# Editing a minibinder against an Actinomycetes capsid protein

The target is a capsid protein from Actinomycetes.

Target sequence: MSRPTQIERMISKGQMVPLLFTQDQVAASQTDVQLEIMNMVFSAGTSDATFDYPANDAYVMPFEGEIIAISAHLTAAATAGQLDIGPTIGGTEKTDLALAITTETAKSATVLRGTIPFAKDDKIGAEITTNSSWDGTSSDLAVTVWVILALEGI

Starting minibinder: HYSKEEVNETIQQMKIIIKMILSILEERKQTKDEEEKRELQEKLEKLMEVLEELFEKLQQMAEENPDDEKLQKVAQKFQQIIQELKQEIQQ

Here is the predicted structure of the unmutated complex.
């Protein structure tokens, strides 16, 4: 059995969690628009549950951690214009992980550990901007913001 | 005194922790290494402890606001899920 490297051990002490955001039929001429969070369906034993309560535009972090990646998927490619996507902390965009999409249906970016830290109780969202030339208006967007949550402070 | 913002923040934190627990439960089912299973079990127990602390906070808010029917239903759903998770963690 090989021993993990020091970096692998440091990574294994946190938990990687995907944060999901969506917008259907992505309109042109949007400026710094916050995406809605994707509803979560839970299954534990024999129960499935969804929760209905207001305010669905940000996840609230139960632990400190950091944002390490963003990925985006569109159901159909645009042929003109540009869609810009970025994660937010407390409504402020973190440009280190900005995506610019023109004709792709999928795109992603990553950062080195330590680049985008957050504290417990911080609100994490995703925002988009489309220019007036964007023609992907029949396409549905899914964005995943990938975080590592620190479990060592438990 | 509670605010709807504070209730929503507590609910969103609980959702993230439940997602973490479910992911670790699935990983535990697939691992055969006993040391790795022990580490996963420790994570589950720590996460359940935090989840129960948040649930106590949510229950207090629900008790202070008996007329908030959505909050009462949400608290009942969390109670059911937490009991099922406790059983699964011990398997």
């Amino acid at each position: 059995m090989s021993r993990p490297t020091q970096i692998e051990r440091m990574i294994s002490k946190g938990q990687m969690v995907p944060l999901l955001f969506t917008q259907d039929q992505v309109a042109a001429s949007q400026t710094d628009v916050q995406l809605e969070i994707m509803n979560m369906v839970f299954s534990a034993g024999t129960s499935d549950a969804t929760f209905d309560y207001p305010a669905n535009d940000a996840y609230v972090m139960p632990f400190e951690g950091e944002i390490i990646a963003i990925s985006a998927h569109l159901t159909a490619a645009a042929t003109a214009g540009q869609l810009d996507i970025g994660p937010t902390i407390g409504g402020t965009e973190k440009t280190d992980l900005a995506l610019a999409i023109t004709t792709e249906t999928a795109k992603s970016a990553t950062v080195l550990r330590g680049t985008i830290p957050f504290a417990k109780d911080d609100k994490i969202g995703a925002e988009i901007t489309t220019n007036s030339s964007w023609d992907g208006t029949s396409s549905d967007l899914a964005v995943t913001v990938w975080v590592i949550l620190a479990l060592e402070g438990i | 005194h509670y605010s709807k913002e504070e209730v929503n923040e507590t609910i969103q934190q609980m959702k993230i922790i439940i997602k973490m627990i479910l992911s670790i439960l699935e990983e535990r089912k697939q691992t055969k290494d006993e040391e790795e299973k022990r580490e996963l079990q420790e994570k589950l127990e720590k996460l359940m402890e935090v989840l129960e602390e948040l649930f106590e906070k949510l229950q207090q808010m629900a008790e202070e606001n008996p007329d908030d029917e959505k909050l009462q239903k949400v608290a009942q759903k969390f109670q059911q899920i937490i009991q099922e998770l406790k059983q699964e963690i011990q398997q």

All structures and binding effects here are model predictions, so experiments might show something different.

## 1. Q13T

What does Q13T, in the binder's first helix, do to the complex?

It is predicted to destabilize it severely. Q13 packs against target V60 and P62 and hydrogen-bonds to D121 and the M61 backbone, whereas the mutant cannot be placed reliably on the target. Threonine is probably too short to reach those polar partners. The starting design remains the parent.

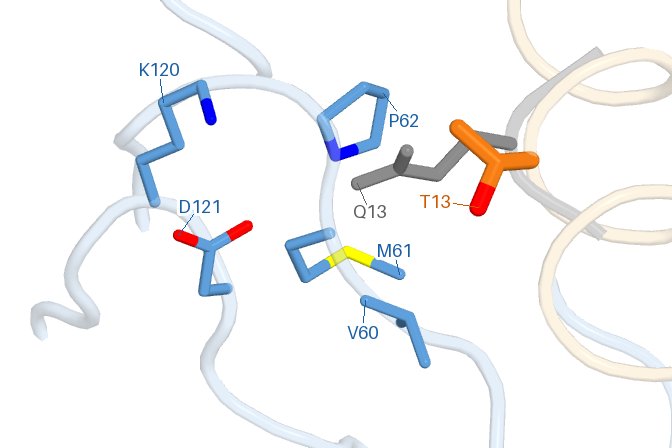
Q13T beside target V60, M61, P62 and D121, with the old side chain gray, the new one orange and target residues blue. In every panel, a dashed line is a polar contact in that particular model; only those that persist from model to model count as bonds in the text.

## 2. E36D

How does E36D, in the second helix, compare with the parent?

Predicted stability is essentially unchanged. Neither side chain makes a lasting contact with the target, so shortening it while keeping its charge plausibly costs little. The parent keeps E36.

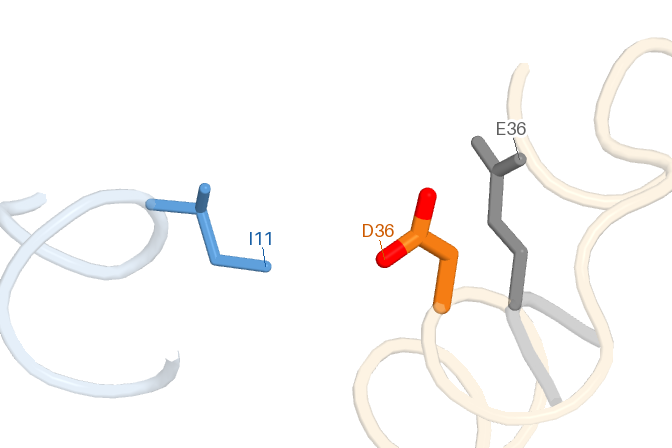
E36D with target I11.

## 3. V50H

What follows from V50H, farther along the second helix?

The complex is predicted to be about as stable as before. Histidine rests against target F63 as valine does, and binder K15 gains a hydrogen bond to the target F51 backbone without evident benefit. The position seems to accept either side chain, and the parent stays as it is.

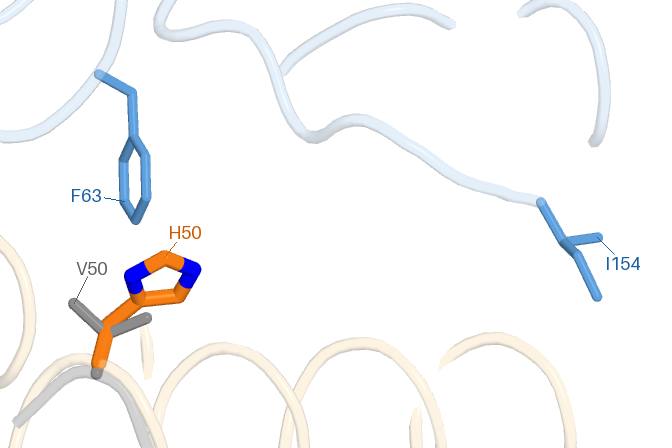
V50H near target F63 and I154.

## 4. Q13I

How does the mutant Q13I fare?

A large destabilization is predicted, and no dependable binding arrangement emerges. Isoleucine could in principle pack against target V60 and P62, but it cannot replace glutamine's hydrogen bonds to M61 and D121. Together with Q13T, this suggests a need for both reach and a polar tip. The edit is dropped.

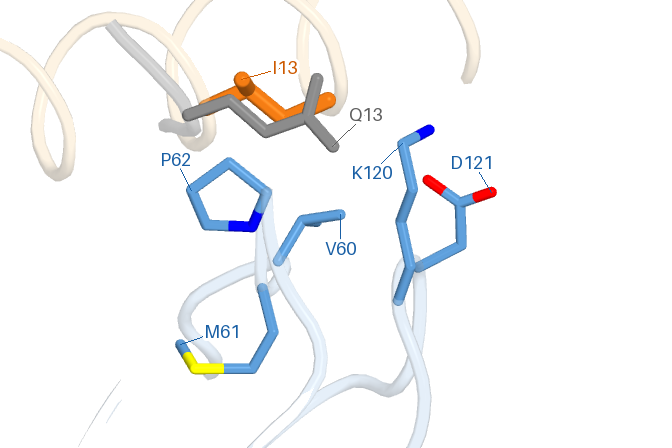
Q13I among target V60, M61, P62 and D121.

## 5. Q80A

What is the effect of Q80A, in the third helix?

It is predicted to leave stability much the same. Q80 has no persistent partner on the target, and alanine only grazes target S47, so there seems little to lose here. Binder L71 picks up a contact with target Y53, but the mutant does not replace the parent.

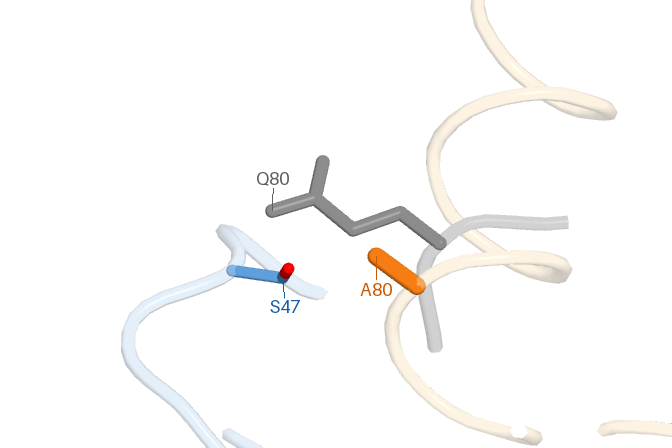
Q80A near target S47.

## 6. K4D, L22F and Q80Y

What happens when K4D and L22F in the first helix accompany Q80Y in the third?

Together they neither stabilize nor destabilize the predicted complex appreciably. K4 only brushes target Y53, while D4 packs against it and forms a hydrogen bond. F22 reaches target F42, giving its position a contact, and Y80 stays unengaged like the glutamine.

Binder L47 also gains target L151, but binder M20 loses its backbone hydrogen bond to target Q15. Gains and losses may cancel, and none of the edits is kept.

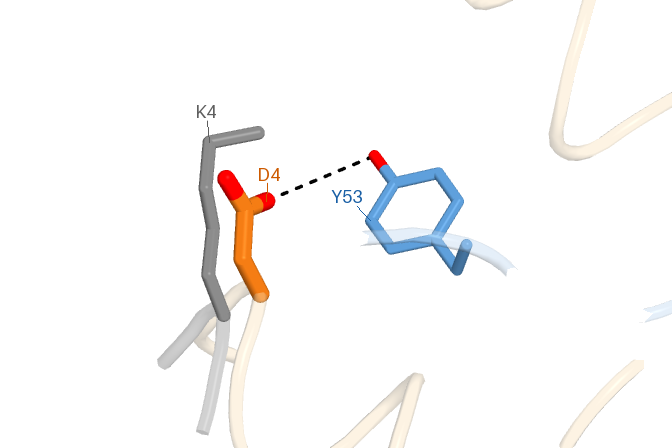
K4D beside target Y53.

## 7. I17D

How does the complex respond to I17D, in the first helix?

This edit is predicted to destabilize it greatly. I17 packs on target P62, whereas aspartate makes only glancing contact with P62 and F63. Hydrogen bonds from binder N8 to the target A55 backbone and from the binder M20 backbone to target Q15 also disappear. A charge is probably costly against this nonpolar patch, and the parent retains I17.

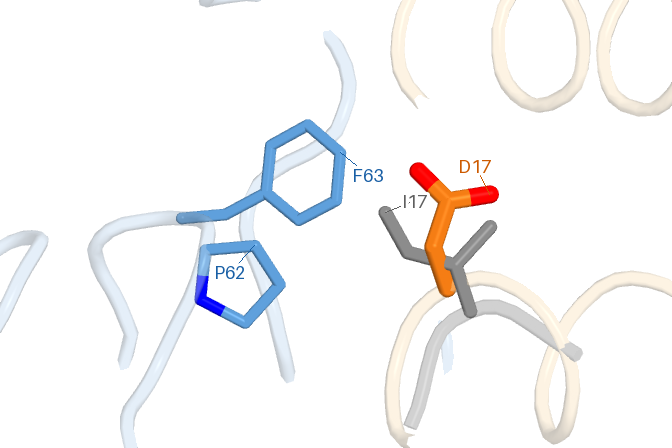
I17D next to target P62 and F63.

## 8. L47W

What comes of L47W, in the second helix?

The complex is predicted to be far less stable. L47 lies against target F63, but the tryptophan mutant has no trustworthy modelled position on the target. Both residues are hydrophobic, so the bulk of the indole ring is the likely problem. Leucine stays.

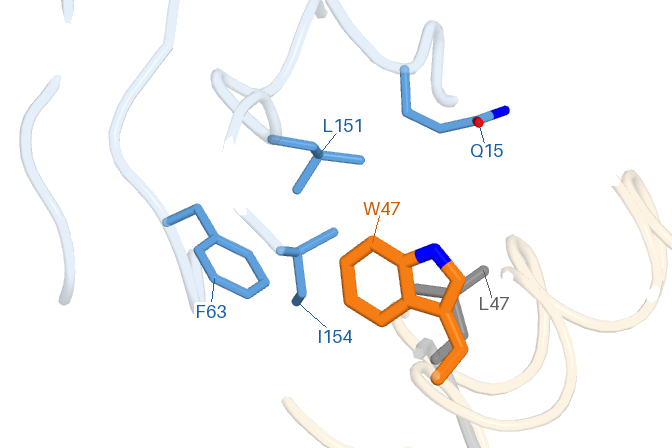
L47W with target Q15, F63, L151 and I154.

## 9. F78W, Q80H and E88M

What do the third-helix edits F78W, Q80H and E88M do together?

They make no appreciable difference to predicted stability. F78 packs on target F51, while W78 instead packs on A49 and hydrogen-bonds to its backbone. H80 gains a contact with target T46, and position 88 has no regular partner with either residue. Binder K15 loses target F42. The mutant appears to trade contacts evenly, and the parent is unchanged.

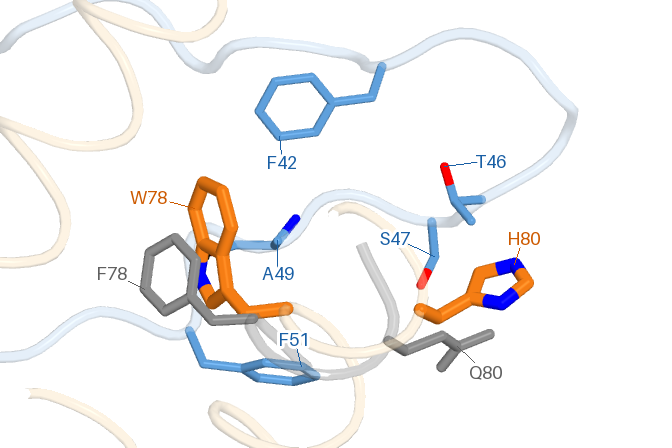
F78W and Q80H near target F42, T46, A49 and F51.

## 10. V7L, Q12L and S23H

How does a mutant with V7L, Q12L and S23H, all in the first helix, perform?

The combination is predicted to destabilize the complex sharply. L7 and L12 still meet target Y53 and V60, respectively, and H23 skims target I11 and M16 where serine skims Q15. However, binder N8 loses its hydrogen bond to the target A55 backbone, and binder I11 loses target Y53.

The helix may sit less well against that target loop, though no single edit can be blamed. All are discarded.

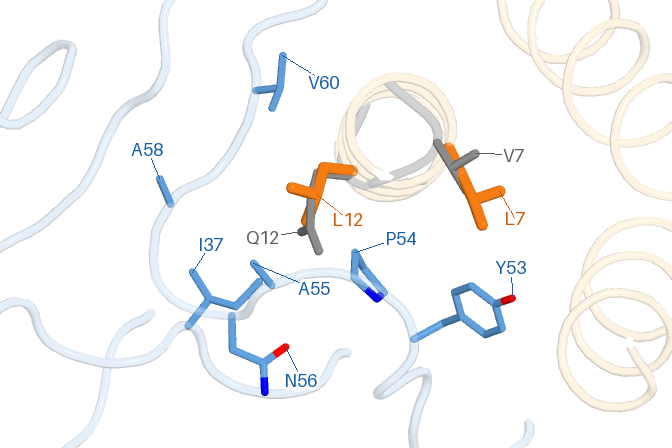
Q12L and V7L near target Y53, A55, N56 and V60.

## 11. Q13K

What does lysine do at binder position 13, in the mutant Q13K?

It is predicted to stabilize the complex. K13 preserves the packing on target V60 and P62, gives up the hydrogen bond to the M61 backbone, and turns the link with D121 into a salt bridge. Binder Q12 also gains a hydrogen bond to target N56.

Lysine offers a long stem for packing and a positive tip for the aspartate, which probably explains why it suits a site where threonine and isoleucine do not. This mutant becomes the parent.

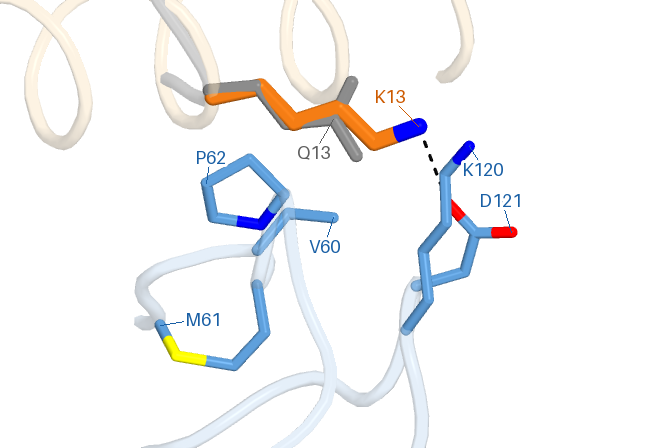
Q13K among target V60, M61, P62 and D121.

## 12. K13L, M20Y and E88T

What results from K13L and M20Y in the first helix, plus E88T in the third?

Severe destabilization is predicted, with no reliable placement of the binder. In the parent, K13 pairs with target D121, M20 nestles against target Q15, F63, L149 and L151, and E88 touches target A44 and hydrogen-bonds to the G45 backbone.

Leucine cannot form the salt bridge, tyrosine may crowd the methionine's site, and threonine may fall short of G45. Their separate effects are unknown, and the Q13K parent stands.

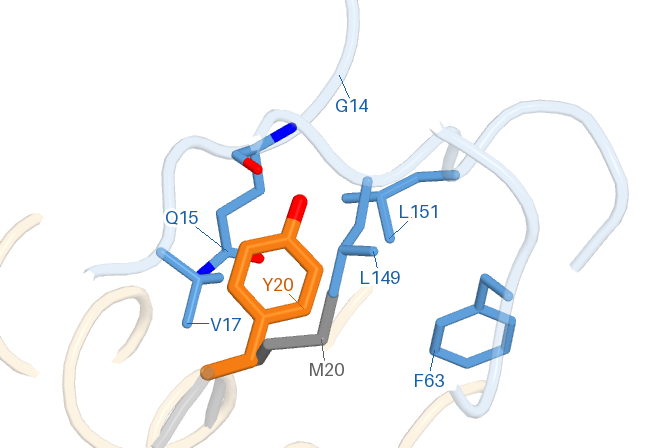
M20Y, with the mutant laid onto the parent's pose, near target Q15, F63, L149 and L151.

## 13. K19Y

How does K19Y, in the first helix, affect the complex?

Predicted stability holds about level. K19 packs on target F42, while tyrosine lies against V17 and P18. Binder I16 gains target L19 and binder I81 gains target F42, but binder E9 loses its packing on target K123 and binder Q12 loses target N56 and V60. These shifts may offset each other, and the edit is not carried forward.

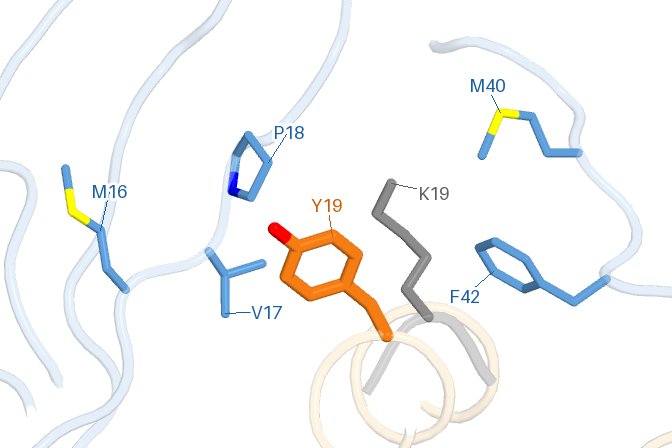
K19Y near target V17, P18 and F42.

## 14. S23Q, V50H and I81F

What happens with one edit in each helix: S23Q, V50H and I81F?

The set is predicted to stabilize the complex. S23 hardly reaches target Q15, whereas the longer glutamine hydrogen-bonds to it and to the M16 backbone. H50 maintains the contact with target F63. I81 packs on target A44, S47, A49 and F51, while F81 keeps A44 and F51 and swaps the others for F42 and S43, setting its ring among aromatic neighbours.

V50H alone was neutral in an earlier parent, which points toward the other edits without separating them. All three enter the new parent.

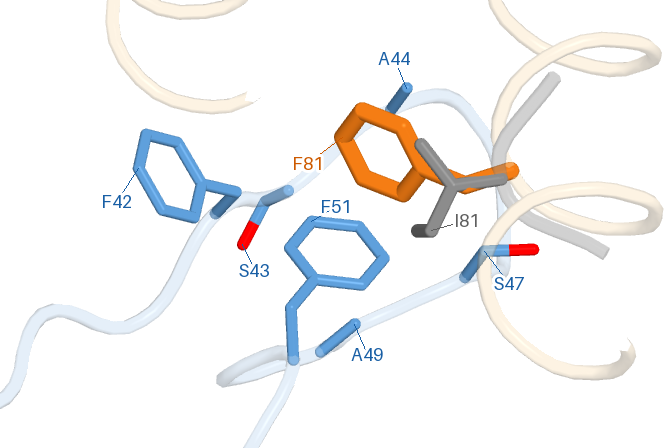
I81F with target F42, S43, A44 and F51.

## 15. I17V, E27M and E39L

What is the effect of I17V and E27M in the first helix, with E39L in the second?

A more stable complex is predicted. V17 retains isoleucine's packing on target P62 and F63. Neither glutamate holds a steady contact, but M27 packs on target I7 and M10, and L39 on target I11. Binder I24 also reaches target M10, and binder E36 packs on target I7 and hydrogen-bonds to T5.

Nonpolar side chains probably let the binder cover this hydrophobic face of a target helix, although no edit is tested alone. All three are kept.

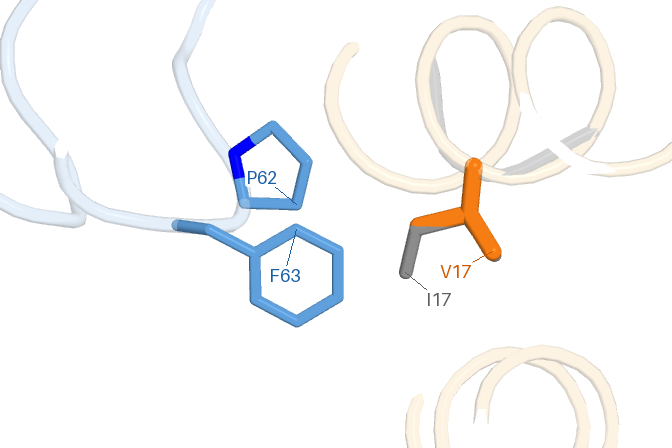
I17V beside target P62 and F63.

## What this target wants from a binder

The best design carries Q13K, I17V, S23Q, E27M, E39L, V50H and I81F, and its complex is predicted to be far more stable than the starting one.

Final minibinder: HYSKEEVNETIQKMKIVIKMILQILEMRKQTKDEEEKRLLQEKLEKLMEHLEELFEKLQQMAEENPDDEKLQKVAQKFQQFIQELKQEIQQ

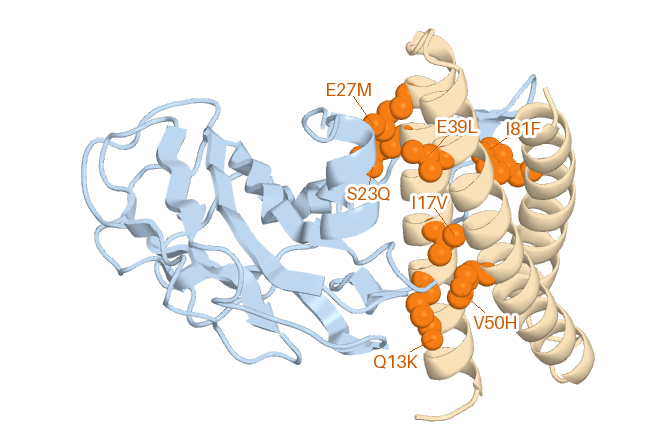
The whole final complex, with the target pale blue, the binder pale orange and side chains that differ from the start as orange spheres.

The predictions favor a long side chain with a polar tip at binder position 13, preferably lysine, to lie across target V60 and P62 and pair with D121. They also favor modest nonpolar residues around target P62, F63 and L151: valine or isoleucine at binder position 17, with M20 and L47 retained.

The remaining preferences come from combined edits and are less certain: binder Q23 to hydrogen-bond with target Q15 and M16, binder F81 against target F42 and F51, and binder M27 and L39 over target I7, M10 and I11. The first helix also keeps its packing on target Y53 and its salt bridges from E5 and E9 to target K123. Binder positions 19, 36, 50 and 80 tolerate the substitutions tried in their respective parents.

The predictions argue against short or purely nonpolar residues at position 13, aspartate at 17 and tryptophan at 47. They give no reward for a new contact in itself, since several mutants gain one without becoming more stable.